The target is a bacterial DUF4288 domain-containing protein.

Target sequence: MNSYSVRCIFEVPKEHSNKSAFLYEERITIWRAKDIDEAIDKAAEEAEIYADSNSLSYTGLAQAYWMFTKTDLDGVEVFSLMRESGLKTDDYLDAFFSTGNERQKGMDLPEPL

Starting nanobody, numbered sequentially along the chain: QVQLVESGGGLVQAGGSLRLSCAASGRTFNILLTGWFRQAPGKERESVAAIVSKNGSTHYADSVKGRFTISRDNSKNTVYLQMNSLKPEDTAVYYCAALVILDDPYGTIYDYWGQGTQVTVSS

Computed backbone of the complex, before any changes:
Amino acid sequence: MNSYSVRCIFEVPKEHSNKSAFLYEERITIWRAKDIDEAIDKAAEEAEIYADSNSLSYTGLAQAYWMFTKTDLDGVEVFSLMRESGLKTDDYLDAFFSTGNERQKGMDLPEPL
Amino acid sequence: QVQLVESGGGLVQAGGSLRLSCAASGRTFNILLTGWFRQAPGKERESVAAIVSKNGSTHYADSVKGRFTISRDNSKNTVYLQMNSLKPEDTAVYYCAALVILDDPYGTIYDYWGQGTQVTVSS
Repeated sequence: MNSYSVRCIFEVPKEHSNKSAFLYEERITIWRAKDIDEAIDKAAEEAEIYADSNSLSYTGLAQAYWMFTKTDLDGVEVFSLMRESGLKTDDYLDAFFSTGNERQKGMDLPEPL
Repeated sequence: QVQLVESGGGLVQAGGSLRLSCAASGRTFNILLTGWFRQAPGKERESVAAIVSKNGSTHYADSVKGRFTISRDNSKNTVYLQMNSLKPEDTAVYYCAALVILDDPYGTIYDYWGQGTQVTVSS
């Protein structure tokens, strides 16, 4: 078992935002999983439940990072940030977030000397 | 970049107490989670306790629940581990680690480690 962090992006329905701009949530959770595919599946499933419980729409984006550190945390939110944007969902995701392939490269960055 | 420095380790009698400190420096507002880990000779490194930066929620290994307390002082960028009712099996090198979101185009998530501090509990 390994530890993974997974970023998921949500839309806030317009009737819950305070402006004509679009409102999004970036949320990061930590998971125990055997591999990156299982971590994404667990996080995406939790993301749907989270979205329903909070009157949000899950965009379907899940970006996972393998963690060097094995931790016991499983299904724990560690980050949440609301952002306003004039961009609709597909343009917002393209402008500010990469696909899972880019995130896999980021997980392989060398340690600082 | 985040640097972590542990302190507070030492030799203590069984039943005693120690307080470990993890001082963070650098771009500390990007820390998502700080945790304590330990490694005894010949054993795998194991998680001990963690505290979430956003809401201060705490998590503990079963072996230390009720005896150890993790806490944070944001004004000093320092996370503490209060260790009470120490047992010889708590003897280990204790490491602080932080999960950080990097300031790069992809928002890469990376973990930083301290160098460790020795805790020795004598019977």

All structures and effects on affinity are computed predictions, not measurements.

## Step 1

L33V/D104S/G107K is expected to reduce affinity sharply relative to the starting design, which remains the running best. Originally, L33 in CDR1 rests against target L73 and V78, the backbone of G107 in CDR3 hydrogen-bonds to target R7, and D104 makes no lasting contact. The variant cannot be placed reliably. Valine shortens a hydrophobic contact and lysine brings positive charge near an arginine, so either could contribute.

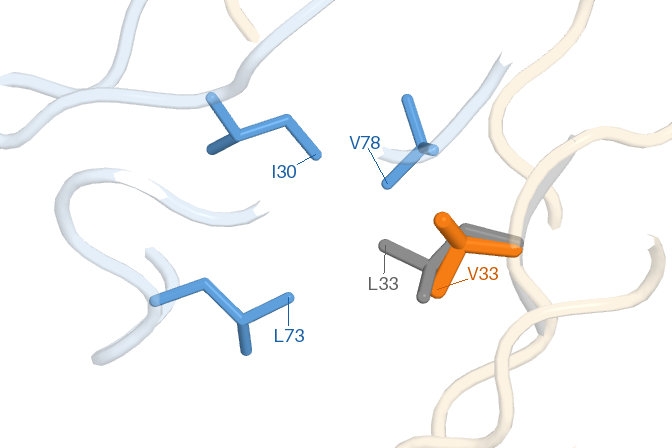
L33V overlaid on the earlier pose near target I30, L73 and V78, with the old side chain gray, the new one orange and target residues blue. In every panel, a dashed line is a polar contact in that particular model; the text goes by what most predictions agree on, which may be fewer bonds.

## Step 2

With L32W/H59L/G107W/I109H, a large reduction in affinity is expected, and the set is dropped. In the running best, L32 lies against target V78 and F79, H59 in CDR2 against L73 and V76, and I109 in CDR3 against S5, I28 and Y65. The variant's binding mode is uncertain. The tryptophans may be too bulky, and histidine may be too polar for the site of I109.

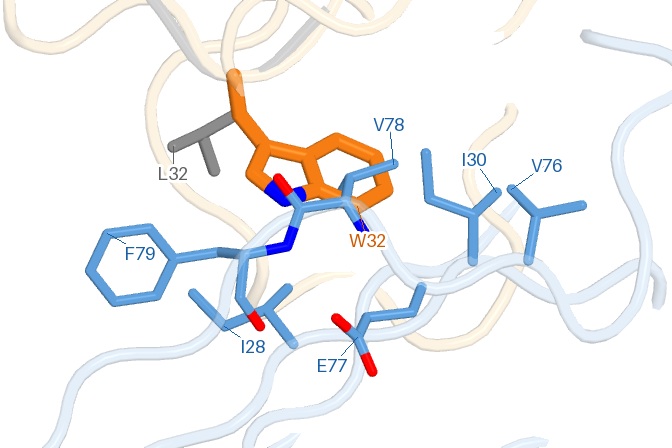
L32W overlaid on the earlier pose near target I28, I30, V78 and F79.

## Step 3

L32I/I101D/Y106N/Y110R is expected to reduce affinity and is not kept. Besides reshaping L32, it removes two CDR3 rings: Y106, which meets target E102 and bonds through its backbone to Y65, and Y110, which meets target F68. It also puts a charge at position 101, which grazes target R7, E26 and I28. The loss of nonpolar surface may matter, but no dependable complex is available to confirm this.

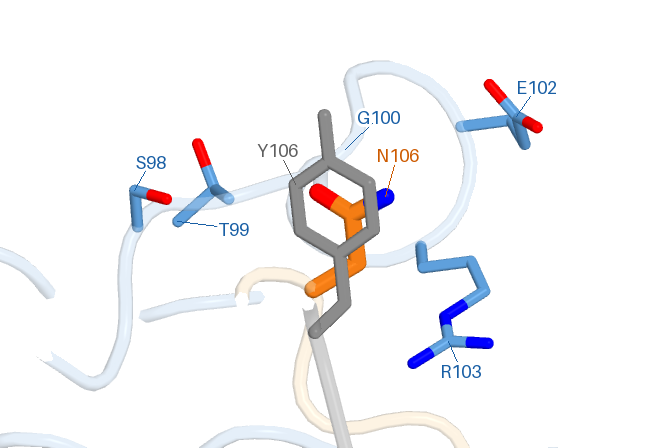
Y106N with target S98, T99, G100, E102 and R103.

## Step 4

The pair I101N/Y110F is expected to reduce affinity greatly, so the starting design stays. Phenylalanine retains the ring that faces target F68, while asparagine makes a peripheral position near target I28 polar. The model finds no convincing placement, and the modest original contacts do not explain so large an effect.

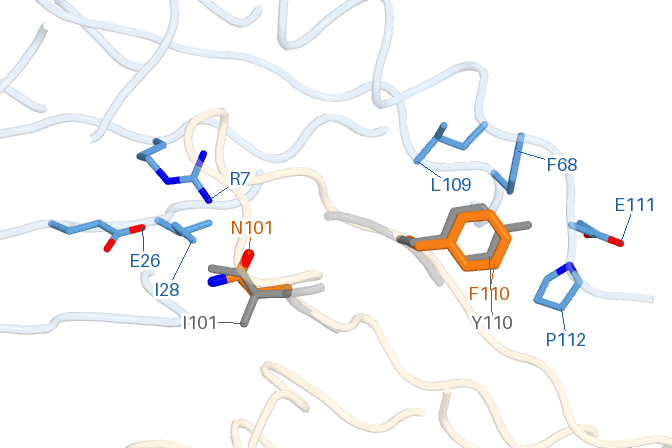
I101N and Y110F overlaid on the earlier pose near target R7, E26, I28 and F68.

## Step 5

Y106F/Y110I is expected to leave affinity about unchanged and is not adopted. The backbone hydrogen bond of binder residue 106 moves from target Y65 to R7, and I110 does not maintain the contact with target F68. Binder L99 also loses target I30, and I109 loses S5 and Y65. This part of CDR3 appears able to rearrange at little net cost.

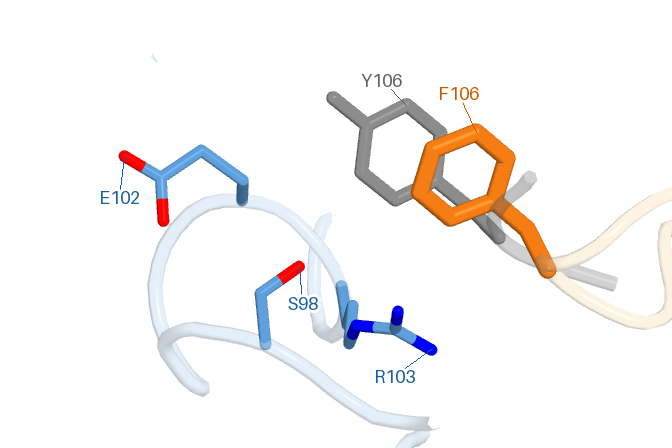
Y106F with target S98, E102 and R103.

## Step 6

K54I/L99F/I109L is expected to enhance affinity greatly and becomes the running best. In CDR2, K54 gives up a salt bridge to target E77 and a contact with S80, and I54 settles against V78. In CDR3, F99 keeps target M67 and exchanges I30 for T69, while L109 retains only S5 of its former partners. Binder G107 loses its bond to target R7, and D111 loses its contact with F68 and its bond to the T69 backbone.

Nonpolar contact at 54 and a broader side chain at 99 plausibly outweigh these losses, since exposed salt bridges often contribute little. No single replacement can be credited.

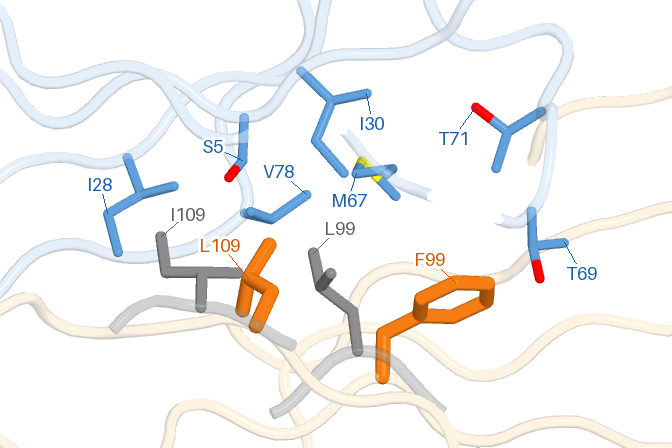
I109L and L99F with target S5, I28, I30, M67, T69 and T71.

## Step 7

F99W/I101L is expected to enhance affinity further, and both replacements are carried forward. Their partners are unchanged: W99 lies against target M67 and T69, and L101 against I28 and F79, which I101 already reaches in the step 6 design. The larger ring or the different branching may fit more closely, although the contacts alone do not account for the gain.

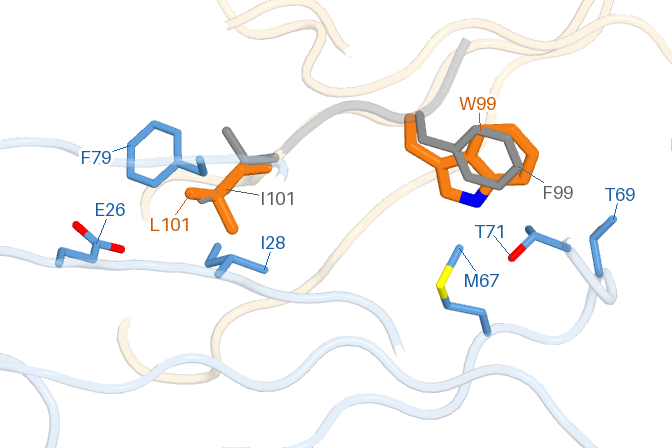
F99W and I101L with target I28, M67, T69 and F79.

## Step 8

For I54P/W99Y/G107Y/L109I, the expectation is a steep reduction in affinity, and the step 7 design stands. In that design, I54 covers target V78, F79 and S80, while L109 contacts Y65 and M67 and forms a backbone bond to Y65. The variant has no well-defined position on the target. Proline may distort CDR2, tyrosine at 99 alters the ring facing target M67, and tyrosine at 107 may crowd R7 and Y65.

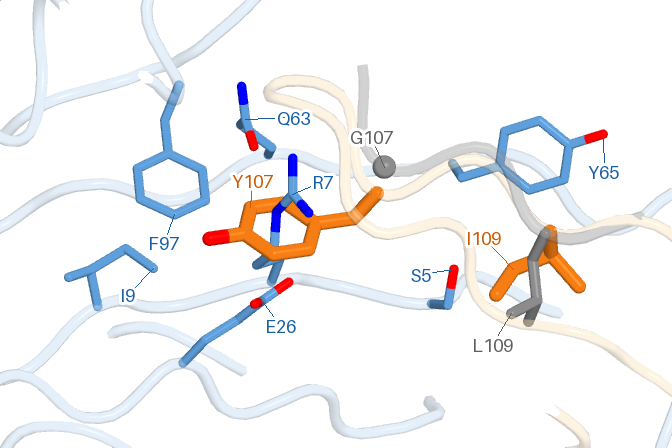
L109I and G107Y overlaid on the earlier pose near target S5, R7, Q63 and Y65.

## Step 9

D104Y/P105R is expected to reduce affinity substantially and is discarded. In the running best, D104 only brushes target R7, and the P105 backbone hydrogen-bonds to R7 and Q63. No trustworthy arrangement emerges for the variant. Removing an acid and adding a base beside R7 may be unfavorable, as may releasing the proline's constraint on CDR3.

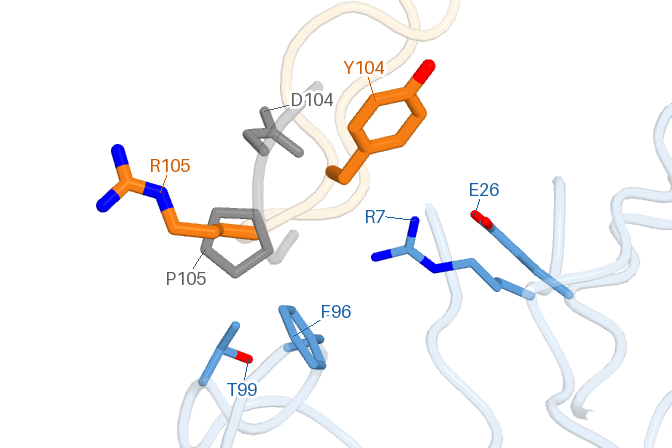
P105R and D104Y overlaid on the earlier pose near target R7, E26, F96 and T99.

## Step 10

V52Y/I54H/P105N/Y106Q is expected to cause a large reduction in affinity, leaving the running best unchanged. Binder V52 and I54 both lean on target V78, where larger, more polar rings may fit poorly. The other replacements alter the CDR3 stretch beside target R7. With the variant's orientation unresolved, the contributions of the two loops cannot be separated.

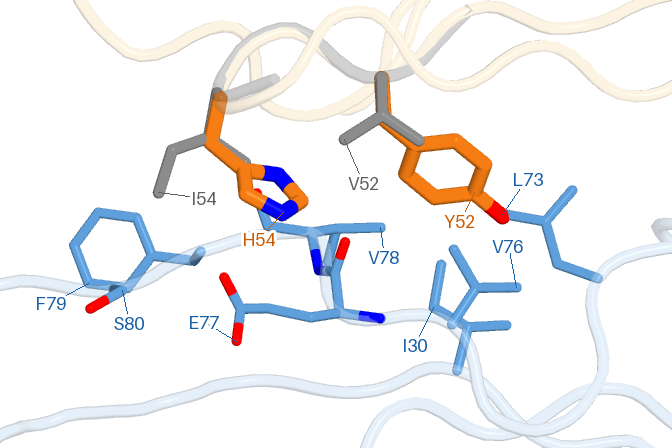
I54H and V52Y overlaid on the earlier pose near target V76, E77, V78, F79 and S80.

## Step 11

After L32P/Y106P/L109M, affinity is expected to be much reduced, and none of the replacements is retained. Proline shortens the side chain facing target V78 and F79, and at both 32 and 106 it restricts the backbone and removes an amide hydrogen. Methionine substitutes a more flexible chain beside target Y65 and M67. These are only candidate causes, because the modelled complex is unreliable.

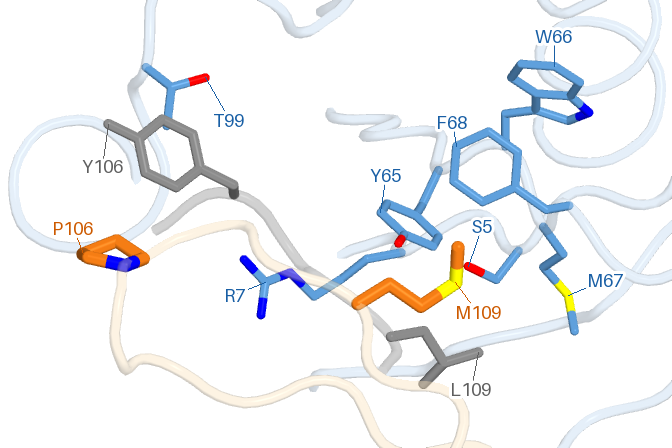
L109M and Y106P overlaid on the earlier pose near target R7, Y65, M67 and F68.

## Step 12

I54W/W99I/P105Y is expected to reduce affinity markedly and is set aside. W54 keeps target V78 and S80 but trades F79 for E77. The smaller I99 holds target M67 without reaching T69, and Y105 lacks the backbone bonds to R7 and Q63. Binder L32 also loses target V78, and T108 loses Y65. Extra bulk in CDR2 apparently does not compensate for thinner contact elsewhere.

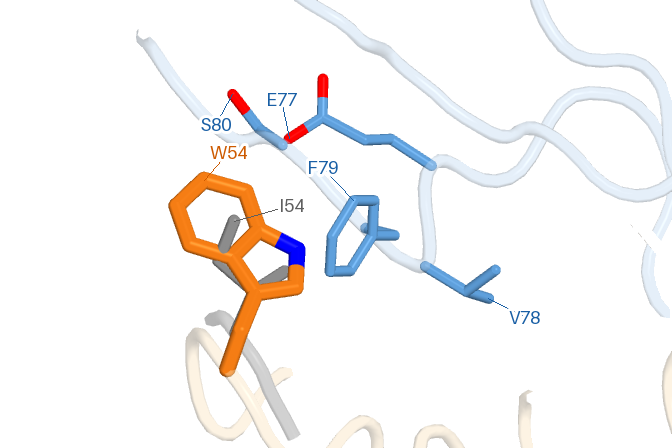
I54W with target E77, V78, F79 and S80.

## Step 13

V52I/W99F/Y106S/L109I is expected to enhance affinity, giving a new running best. The longer I52 adds target V76 to V78, and F99 adds T71 to M67 and T69. Whereas Y106 only skims target R7, S106 makes a backbone bond to Y65. Residue 109 gives up its own bond to Y65 and moves from Y65 and M67 to S5 and I30, and binder T108 loses its hold on Y65.

Wider coverage by residues 52 and 99 may underlie the gain. L109I also appears in step 8, so its presence alone does not decide the outcome.

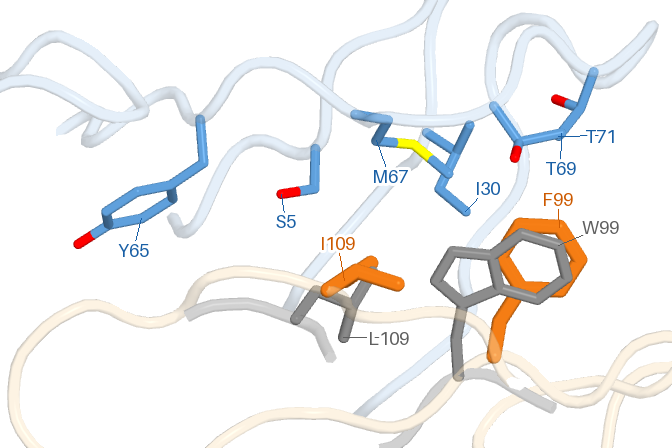
L109I and W99F with target S5, I30, Y65, M67, T69 and T71.

## Step 14

I54T/F99L/G107R/T108R is expected to reduce affinity severely, and the step 13 design is retained. Threonine adds polarity where I54 meets target F79, and leucine removes the ring spanning M67, T69 and T71. The arginines replace small residues lying loosely beside target Y65, with 107 also near R7. Crowding and charge repulsion are plausible, though the variant is not docked with any certainty.

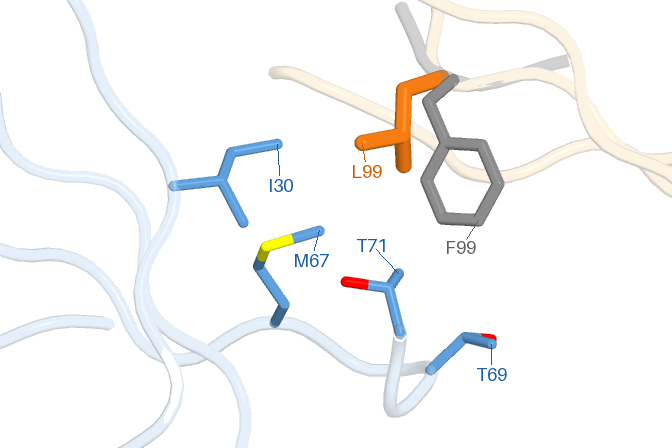
F99L overlaid on the earlier pose near target I30, M67, T69 and T71.

## Step 15

With L32P/L33M/Y110F, affinity is expected to be strongly reduced, and the set is not taken forward. The CDR1 leucines cover target V78, F79 and L73, while Y110 meets F68. The prediction yields no credible binding mode. L32P recurs from step 11 and Y110F from step 4, each with a similar result, but neither is tested alone.

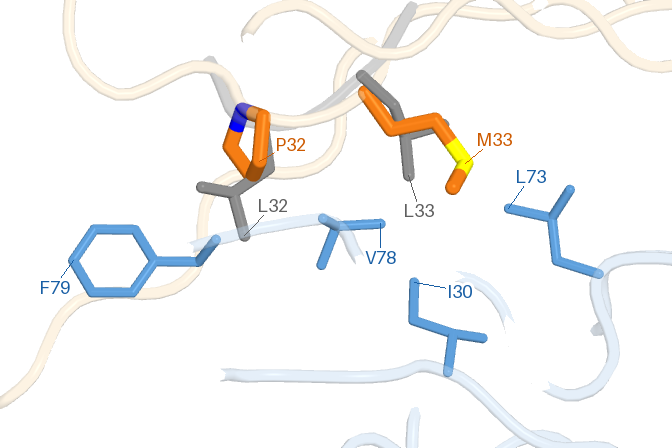
L33M and L32P overlaid on the earlier pose near target I30, L73, V78 and F79.

## Step 16

F99L/P105G/S106R/D111H is expected to reduce affinity considerably and is not adopted. The nanobody shifts on the target. L99 keeps only target M67, and H111 meets M67 in place of the hydrogen bond from D111 to T69. Near target T99, G105 makes glancing contact and R106 settles, abandoning the bond to Y65. Binder G107 gains backbone bonds to R7 and Y65, and I109 gains I28, but these seem insufficient to offset the losses around target T69.

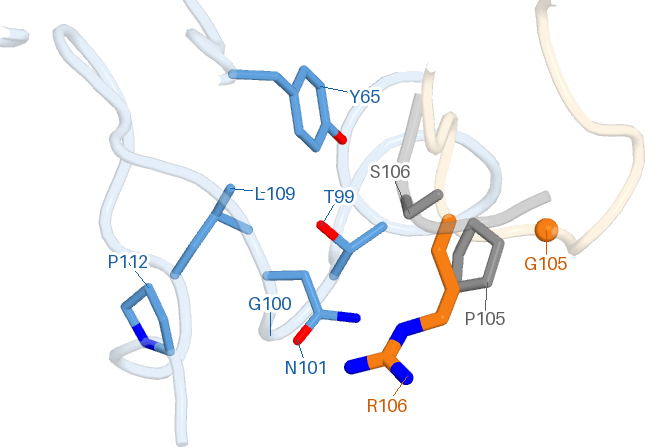
S106R and P105G with target Y65, T99, G100 and N101.

## Step 17

I54A/H59Q/G107D is expected to bring a major reduction in affinity and is not kept. A54 no longer reaches target F79, and Q59 retains L73 but loses V76. D107 stays only loosely associated with target R7 and Y65, forming no salt bridge. Binder P105 and T108 gain a backbone bond and a contact, respectively, with Y65. Reduced CDR2 coverage of the hydrophobic target strand is a plausible cause.

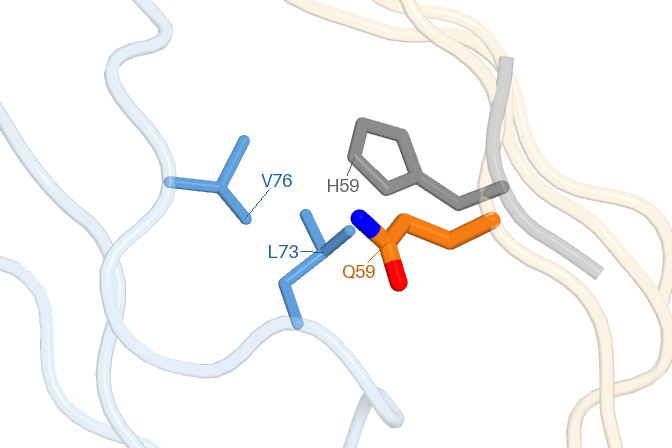
H59Q with target L73 and V76.

## Final design and target preferences

The best design overall is that of step 13, which carries V52I/K54I/L99F/I101L/Y106S relative to the start, with position 109 restored to isoleucine. Its interface is modelled with confidence, and its affinity is expected to be greatly enhanced.

Final sequence: QVQLVESGGGLVQAGGSLRLSCAASGRTFNILLTGWFRQAPGKERESVAAIISINGSTHYADSVKGRFTISRDNSKNTVYLQMNSLKPEDTAVYYCAAFVLLDDPSGTIYDYWGQGTQVTVSS

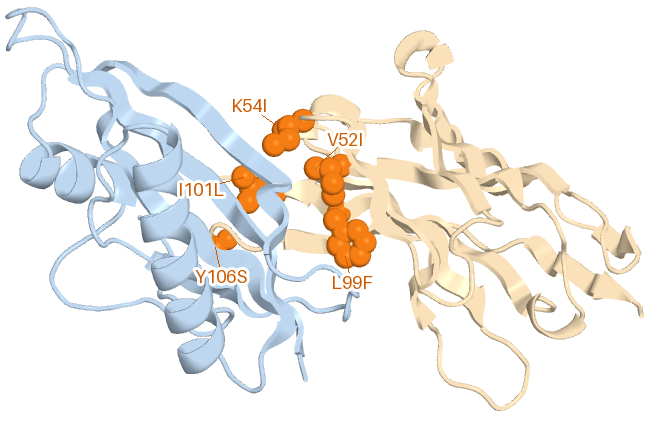
The final complex, with the target pale blue, the binder pale orange and side chains that differ from the start as orange spheres.

The predictions favor nonpolar coverage of the target's strands and the adjoining loop. Target L73, V76, V78 and F79 are served by medium-sized aliphatic residues at binder positions 32, 33, 52 and 54, together with H59. Binder L101 spans target I28 and F79, and I109 meets S5 and I30. At position 99, phenylalanine or tryptophan against target M67 and T69 features in every improved design. The final interface also retains binder F37 and W113 against target T69, Y110 against F68, and hydrogen bonds from S47 to D72, D111 to T69 and the S106 backbone to Y65. The salt bridge to target E77 appears dispensable.

The predictions disfavor sets that replace G107, introduce proline at 32, 54 or 106, put a polar, very small or very bulky residue at 54, or return position 99 to an aliphatic side chain. Because every step combines replacements, these preferences are inferred from groups of changes rather than established for single residues.